# Mutating a minibinder against a prophage protein

The target is a prophage protein, or possibly one domain of it: MEKKVIIGGKEVRLVSSGATPIFYKNAFKADFFEDFGEIMEIADTASKAKKGQEMKALLPMFKSGQIAKLYNFMWVYAKNADQSIKPLDEWIESFDEFPLFDFLQELMDLMMSSITTKKG

The starting binder is: SEMERLVSQLFEVLRRVRALKEELREAEEDADATREIRARLKQAFTRQFYLAIKLAEDPEFQKELAQ

Structure prediction before any mutation:
């Protein structure tokens, strides 16, 4: 699957492929599917909080850096499309601004294409 | 407060994501239902992360994180 987004006025291609886990491991020294699973399971753990305990239940997801992993996924899809891009930190800094909010839909499209129901 | 509003909205969407995941599991081999539930789930995930990013930018919430 391929998407195109405008980031800081620049067109960026995003590609998901069978190579995605390899690029992710090489760049972040982490397992793509493990990180993917953790970020997609946030609702399962946080939604169990009692009334009045919502804030306390949310803090770990922000302190653990799980939301920041969305930048890892953006980068790995961009790396898949253009293998010449810089490492994450330098790549982000190359844009005048990096408004993750503006392209969340495209990011979710790519991430959701990896979710399968073949095992039910 | 803005923080309290965002926390409330984020929890609402987190519960919706969990419910949609359950609906998807229950749809079994119904291809039309599965396609519709996946579309709703994608929109709910998008809203979930939108609210999470807005909350992370909230000054009051940043103060809570620093504790």
């Amino acid at each position: 699957m391929e998407k195109k987004v405008i980031i800081g006025g620049k067109e960026v291609r995003l590609v998901s492929s069978g190579a995605t886990p390899i690029f992710y491991k090489n760049a972040f020294k982490a397992d793509f599917f493990e990180d993917f699973g953790e970020i997609m399971e946030i609702a399962d753990t946080a939604s169990k909080a009692k009334k009045g305990q919502e804030m306390k239940a949310l803090l770990p997801m922000f302190k653990s850096g799980q939301i920041a992993k969305l930048y890892n996924f953006m980068w790995v899809y961009a790396k898949n499309a253009d293998q010449s891009i810089k490492p994450l930190d330098e790549w982000i800094e190359s844009f005048d601004e990096f408004p993750l909010f503006d392209f969340l839909q495209e990011l979710m499209d790519l991430m959701m294409s990896s979710i399968t129901t073949k095992k039910g | 407060s803005e923080m309290e509003r965002l926390v409330s909205q984020l929890f609402e969407v987190l519960r919706r994501v969990r419910a949609l995941k359950e609906e998807l599991r229950e749809a079994e081999e119904d291809a039309d239902a599965t396609r519709e539930i996946r579309a709703r789930l994608k929109q709910a995930f998008t809203r979930q992360f939108y609210l999470a990013i807005k909350l992370a930018e909230d000054p009051e919430f940043q103060k809570e994180l620093a504790q």

All structures here are predicted, and every verdict on binding is computed from their interfaces rather than measured.

(1) The first variant carries L14→I in the binder's first helix, where leucine rests against target A43. Evaluated for its effect on predicted binding, the mutation is strongly unfavorable, and the starting design remains the incumbent. No reliable complex emerges. Since the two side chains are the same size, shape is the likely cause: isoleucine branches next to the backbone and may fit poorly where this helix meets the target.

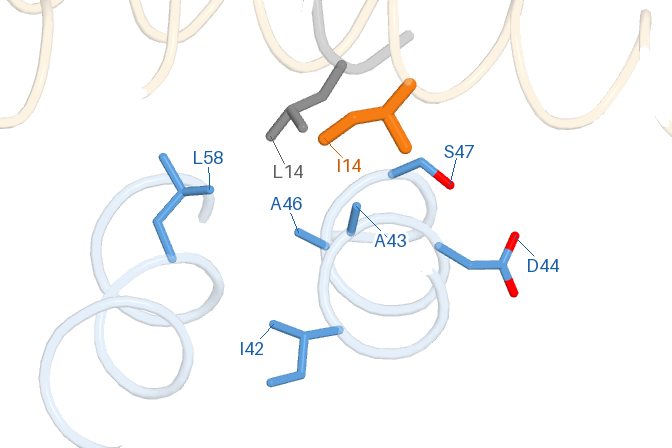
L14→I near target A43, A46 and S47, with the old side chain in gray, the new one in orange and target residues in blue. In every panel, a dashed line is a polar contact in that particular model; the text goes by what most predictions agree on, which may be fewer bonds.

(2) Q43→N, in the second helix, is paired with Q67→Y at the binder's tail. The glutamines only graze target Q105 and K63, respectively. Given both mutations, the binder is expected to bind about the same, so the incumbent stays. The new residues graze the same partners, suggesting that neither contributes much here.

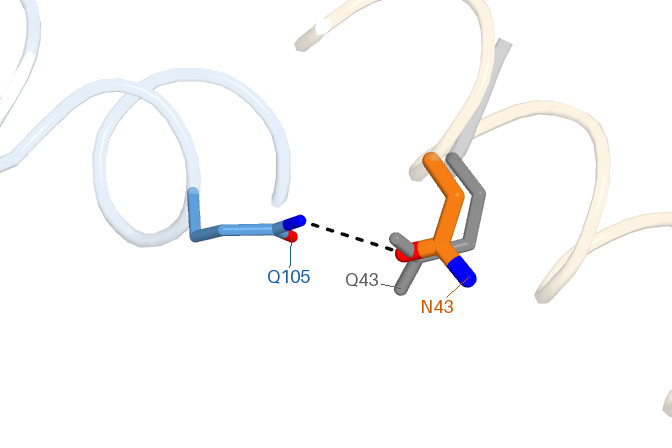
Q43→N beside target Q105.

(3) T46→P and Q48→F both alter the second helix. Binder T46 lies against target L104 and Q105, while Q48 brushes target I39, I42 and A43. Built from the incumbent, this variant is the weaker binder in prediction and is dropped. It cannot be placed reliably on the target. Proline may disrupt the helix by removing a backbone hydrogen bond, but the bulky phenylalanine could also be responsible.

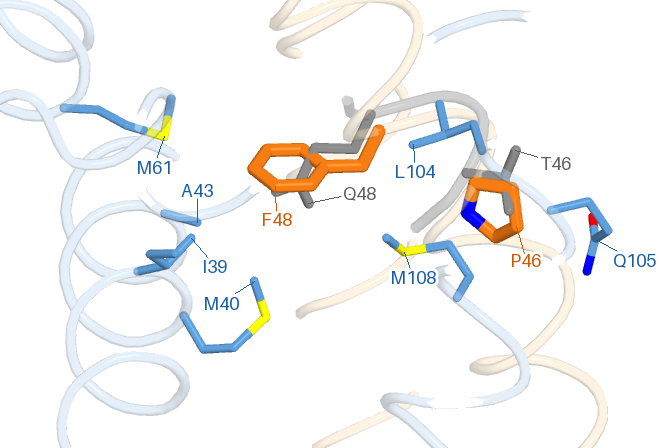
T46→P and Q48→F with target I39, A43, M61, L104 and Q105.

(4) F49→I replaces a second-helix ring nestled among target I39, I67, L70, L104 and M108. The computed call on binding is unfavorable, and phenylalanine stays. The variant has no dependable binding position, perhaps because isoleucine is too short to fill this hydrophobic pocket.

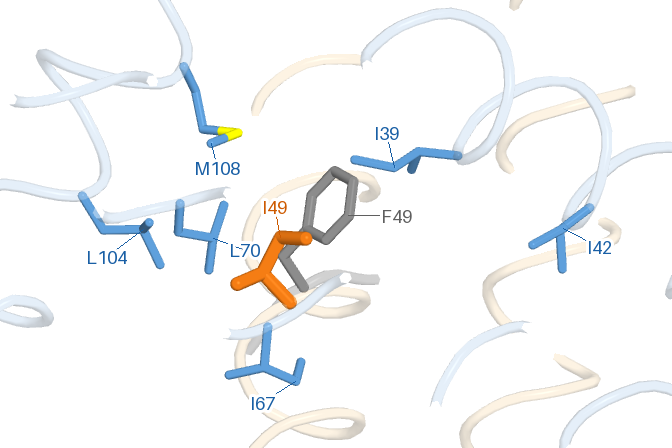
F49→I among target I39, I67, L70, L104 and M108.

(5) T46→V returns to the threonine beside target L104 and Q105. With this mutation the binder is predicted to bind better, and it becomes the incumbent. Valine keeps both partners and adds target M108. Elsewhere, binder V7 reaches target M55 and binder K42 hydrogen-bonds to target Q105, although binder F49 loses target I67. Exchanging a hydroxyl for a methyl preserves the side chain's shape and probably suits the nonpolar leucine and methionine nearby.

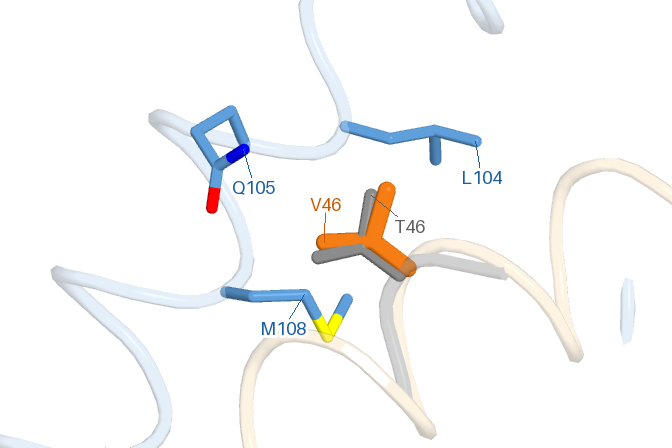
T46→V with target L104, Q105 and M108.

(6) L14→A shortens the first-helix leucine, which now touches target A43 and S47. The variant is modelled as neither stronger nor weaker than the incumbent and is not kept. Alanine retains only A43, while binder I53 gains target L70. Leucine's extra bulk apparently brings little net benefit.

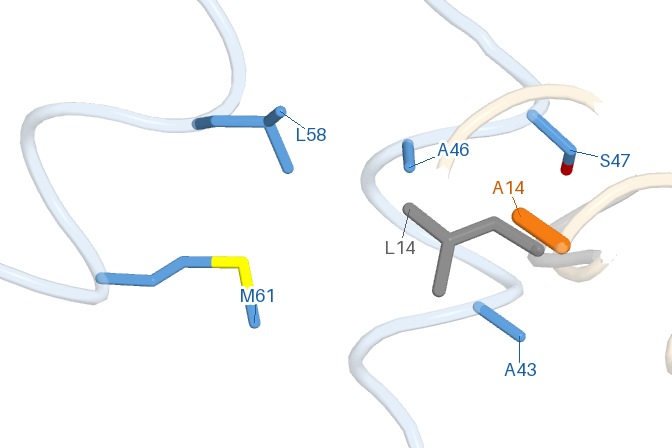
L14→A near target A43, A46 and S47.

(7) R18→L is combined with I53→Y. In the first helix, R18 hydrogen-bonds to target S47 and touches target K48; in the second, I53 meets target L100, F101 and L104. The pair's predicted effect on binding is neutral, leaving the incumbent in place. Leucine now touches target D44, and tyrosine keeps only F101. Removing a positive charge near K48 may offset the lost contacts, though the two effects cannot be separated.

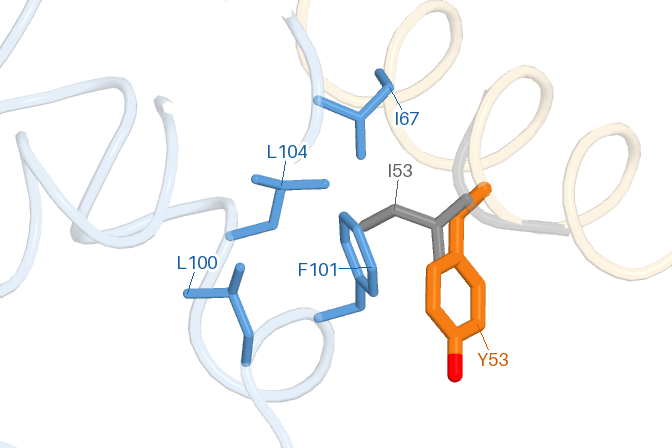
I53→Y with target I67, L100, F101 and L104.

(8) L55→K changes a second-helix leucine that leans on target F62. Given lysine, the binder is expected to bind far worse, so leucine is retained. No convincing complex forms. A plausible reason is that a charged side chain is costly to bury and replaces a good hydrophobic partner for the ring.

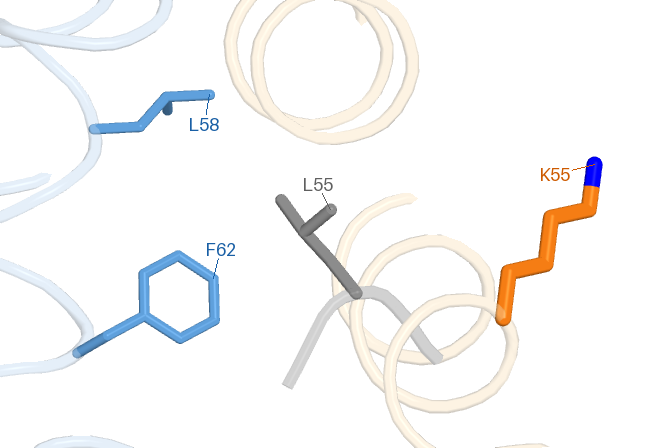
L55→K near target L58 and F62, with the variant laid onto the earlier design's pose.

(9) K21→F replaces a first-helix lysine that only skims target M40. This variant is predicted to be the weaker binder and is set aside. Phenylalanine does settle against M40, binder R38 hydrogen-bonds to target T116, and binder F45 reaches target F36. However, binder V7, R18 and I53 lose target M55, K48 and L104, respectively. The local gain may come at the expense of the fit elsewhere.

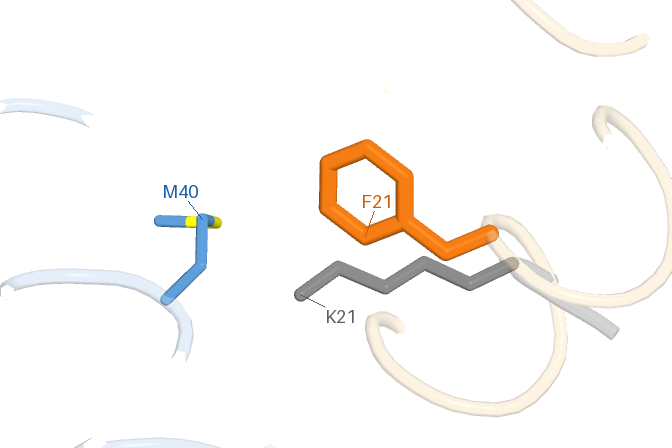
K21→F beside target M40.

(10) V7→L accompanies F49→L. Binder V7, in the first helix, contacts target E54, M55 and L58, while F49 sits among target I39, L70, L104 and M108. The call on predicted binding is strongly unfavorable, and neither mutation is kept. The binder's placement becomes uncertain. Crowding at position 7, an underfilled pocket at position 49, or both could explain this.

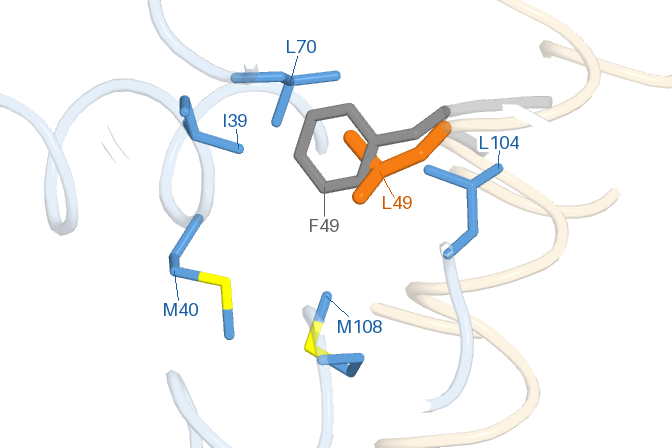
F49→L among target I39, L70, L104 and M108.

(11) F61→L alters the third helix, where the ring touches target M55, L59 and F62. With leucine here, the binder is predicted to bind worse, so the incumbent stands. Leucine keeps M55 and F62 but misses L59. Binder K42 loses its hydrogen bond to target Q105, and binder A52 and L65 lose target F62 and L59, respectively, although binder I53 gains target L70. The larger ring probably helps seat this end of the binder.

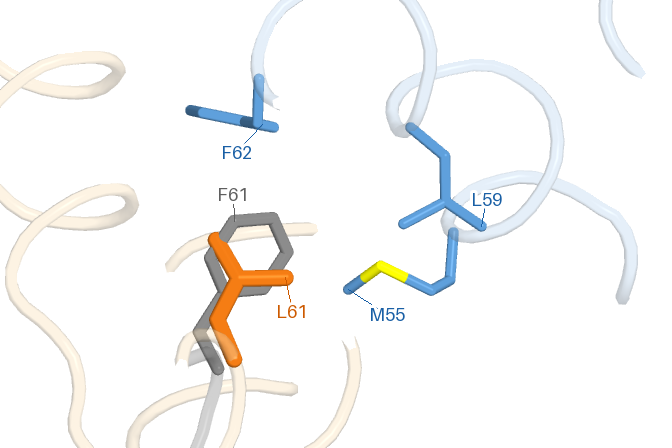
F61→L with target M55, L59 and F62.

(12) Q48→I and A56→F both fall in the second helix. Binder Q48 lightly contacts target M40, A43 and M61, and A56 abuts target F62. The resulting variant is computed to be much the weaker binder and is discarded. It finds no reliable position on the target. A ring may not fit where a methyl met F62, but the isoleucine cannot be cleared of blame.

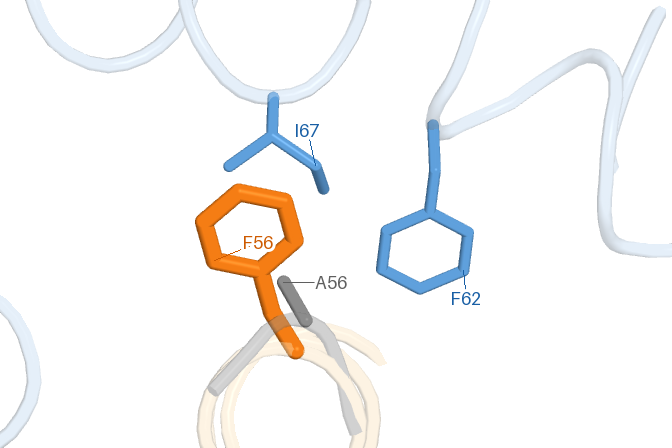
A56→F near target F62 and I67.

(13) V7→N puts an amide in place of the valine against target E54, M55 and L58. Its modelled effect on binding is strongly unfavorable, and valine stays. There is no trustworthy complex to inspect, but asparagine would probably shed water without finding enough hydrogen bonds on this largely nonpolar patch.

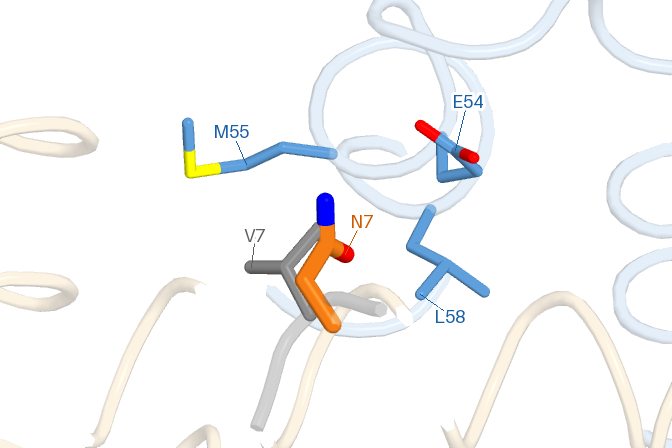
V7→N with target E54, M55 and L58.

(14) I53→L is made together with F61→Q. The isoleucine touches target L100, F101 and L104, and the phenylalanine touches target M55, L59 and F62. Given both, the binder is expected to bind worse, and the pair is dropped. The binder sits differently, with L53 just reaching target A68 and Q61 making no consistent contact. Loss of the ring would agree with variant 11, though either mutation could drive the shift.

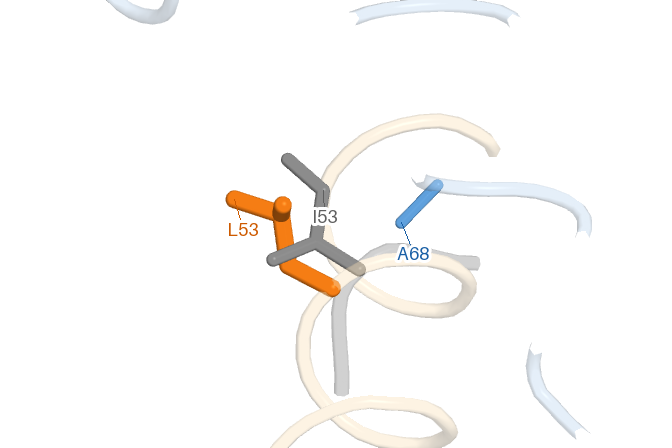
I53→L near target A68, with the old binder laid onto the new pose.

(15) F11→V and Y50→E replace two aromatic residues. First-helix F11 contacts target A46, S47, A49 and E54, while second-helix Y50 contacts target F101. This variant is predicted to be the stronger binder and becomes the incumbent. Valine meets target E54 and L58, and glutamate lies along target F101 and L104. Binder R15 gains a hydrogen bond to the backbone of target S47, while binder R18 and I53 lose target K48 and F101, respectively. Smaller side chains may let the helices settle more comfortably, but neither mutation can be credited alone.

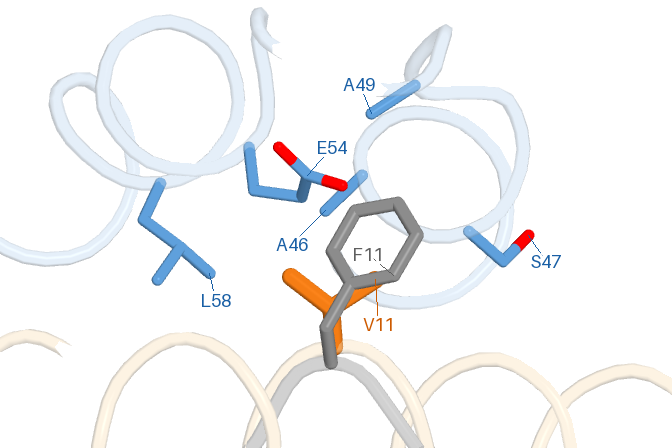
F11→V with target A46, S47, A49, E54 and L58.

(16) V7→H changes the valine that still faces target E54, M55 and L58. The computed verdict on binding is strongly unfavorable, so the incumbent is unchanged. No dependable arrangement is found. Histidine is both larger and more polar, and together with the asparagine and leucine variants it suggests a site suited to a compact hydrophobic residue.

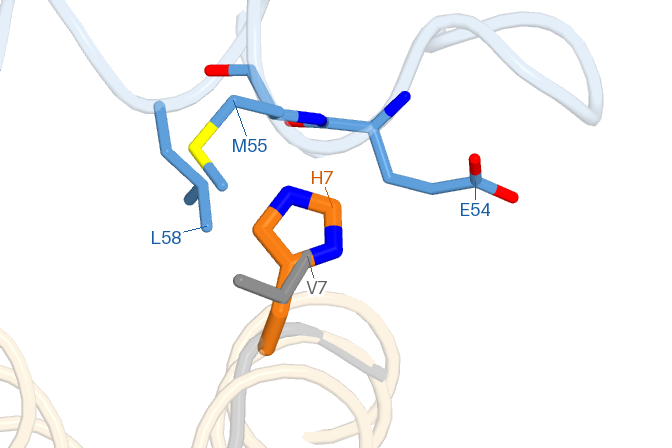
V7→H near target E54, M55 and L58, with the variant laid onto the earlier design's pose.

(17) L14→A is now made on the incumbent carrying V11 and E50, where leucine touches only target A43. Given alanine, the binder is predicted to bind better, and the mutation is kept. Alanine contacts target A46 and S47. Binder L10, R18 and F49 gain target M61, K48 and I42, respectively. Binder R15 loses its hydrogen bond to the S47 backbone, and binder V17 and K42 lose their packing against target A43 and Q105. As the same mutation is neutral in variant 6, its benefit appears to depend on the intervening pair, perhaps because V11, one helical turn away, allows a closer approach.

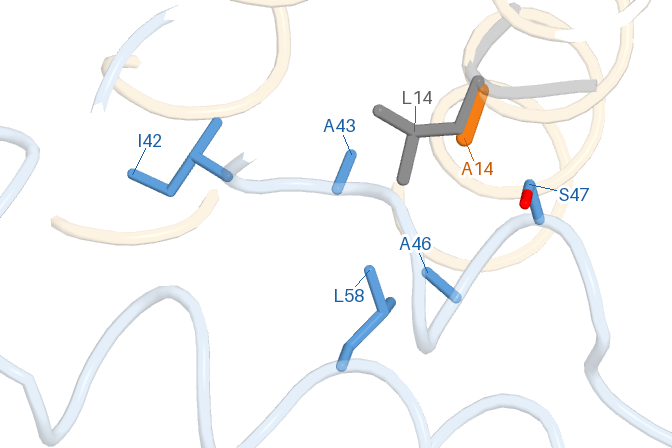
L14→A with target I42, A43, A46, S47 and L58.

The best design combines F11→V, L14→A, T46→V and Y50→E. It has a confidently modelled interface and is predicted to bind far better than the starting binder.

Its sequence is: SEMERLVSQLVEVARRVRALKEELREAEEDADATREIRARLKQAFVRQFELAIKLAEDPEFQKELAQ

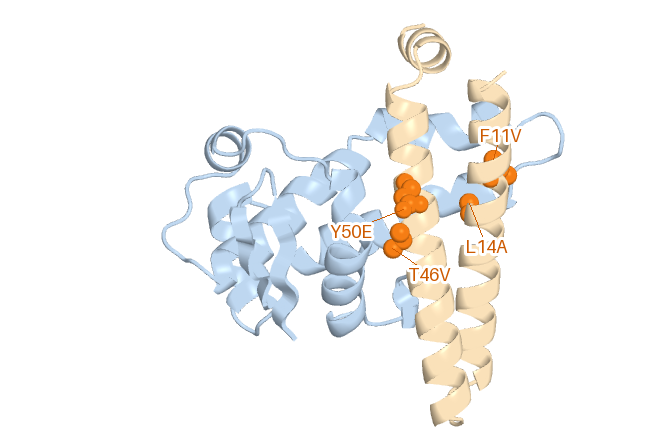
The final complex, with the target in pale blue, the binder in pale orange and the side chains that differ from the start as orange spheres.

For this target, the predictions favor a mostly hydrophobic face with closely matched side-chain sizes. They prefer aromatic rings at binder F49, in the pocket lined by target I39, L70, L104 and M108, and at binder F61, against target M55, L59 and F62. Binder L55 and the small A56 also cover F62. Valine suits position 7, against target M55 and L58, and position 46, against target L104 and M108. Alanine is favored at position 14 once binder V11 and E50 are present. Polar contacts complete the interface, including a salt bridge from binder K42 to target D109.

The predictions discourage polar replacements at binder positions 7 and 55, smaller side chains at 49 and 61, isoleucine at 14 and phenylalanine at 21. Proline at 46 and phenylalanine at 56 are also suspect, although each is tested only alongside a hydrophobic replacement of Q48.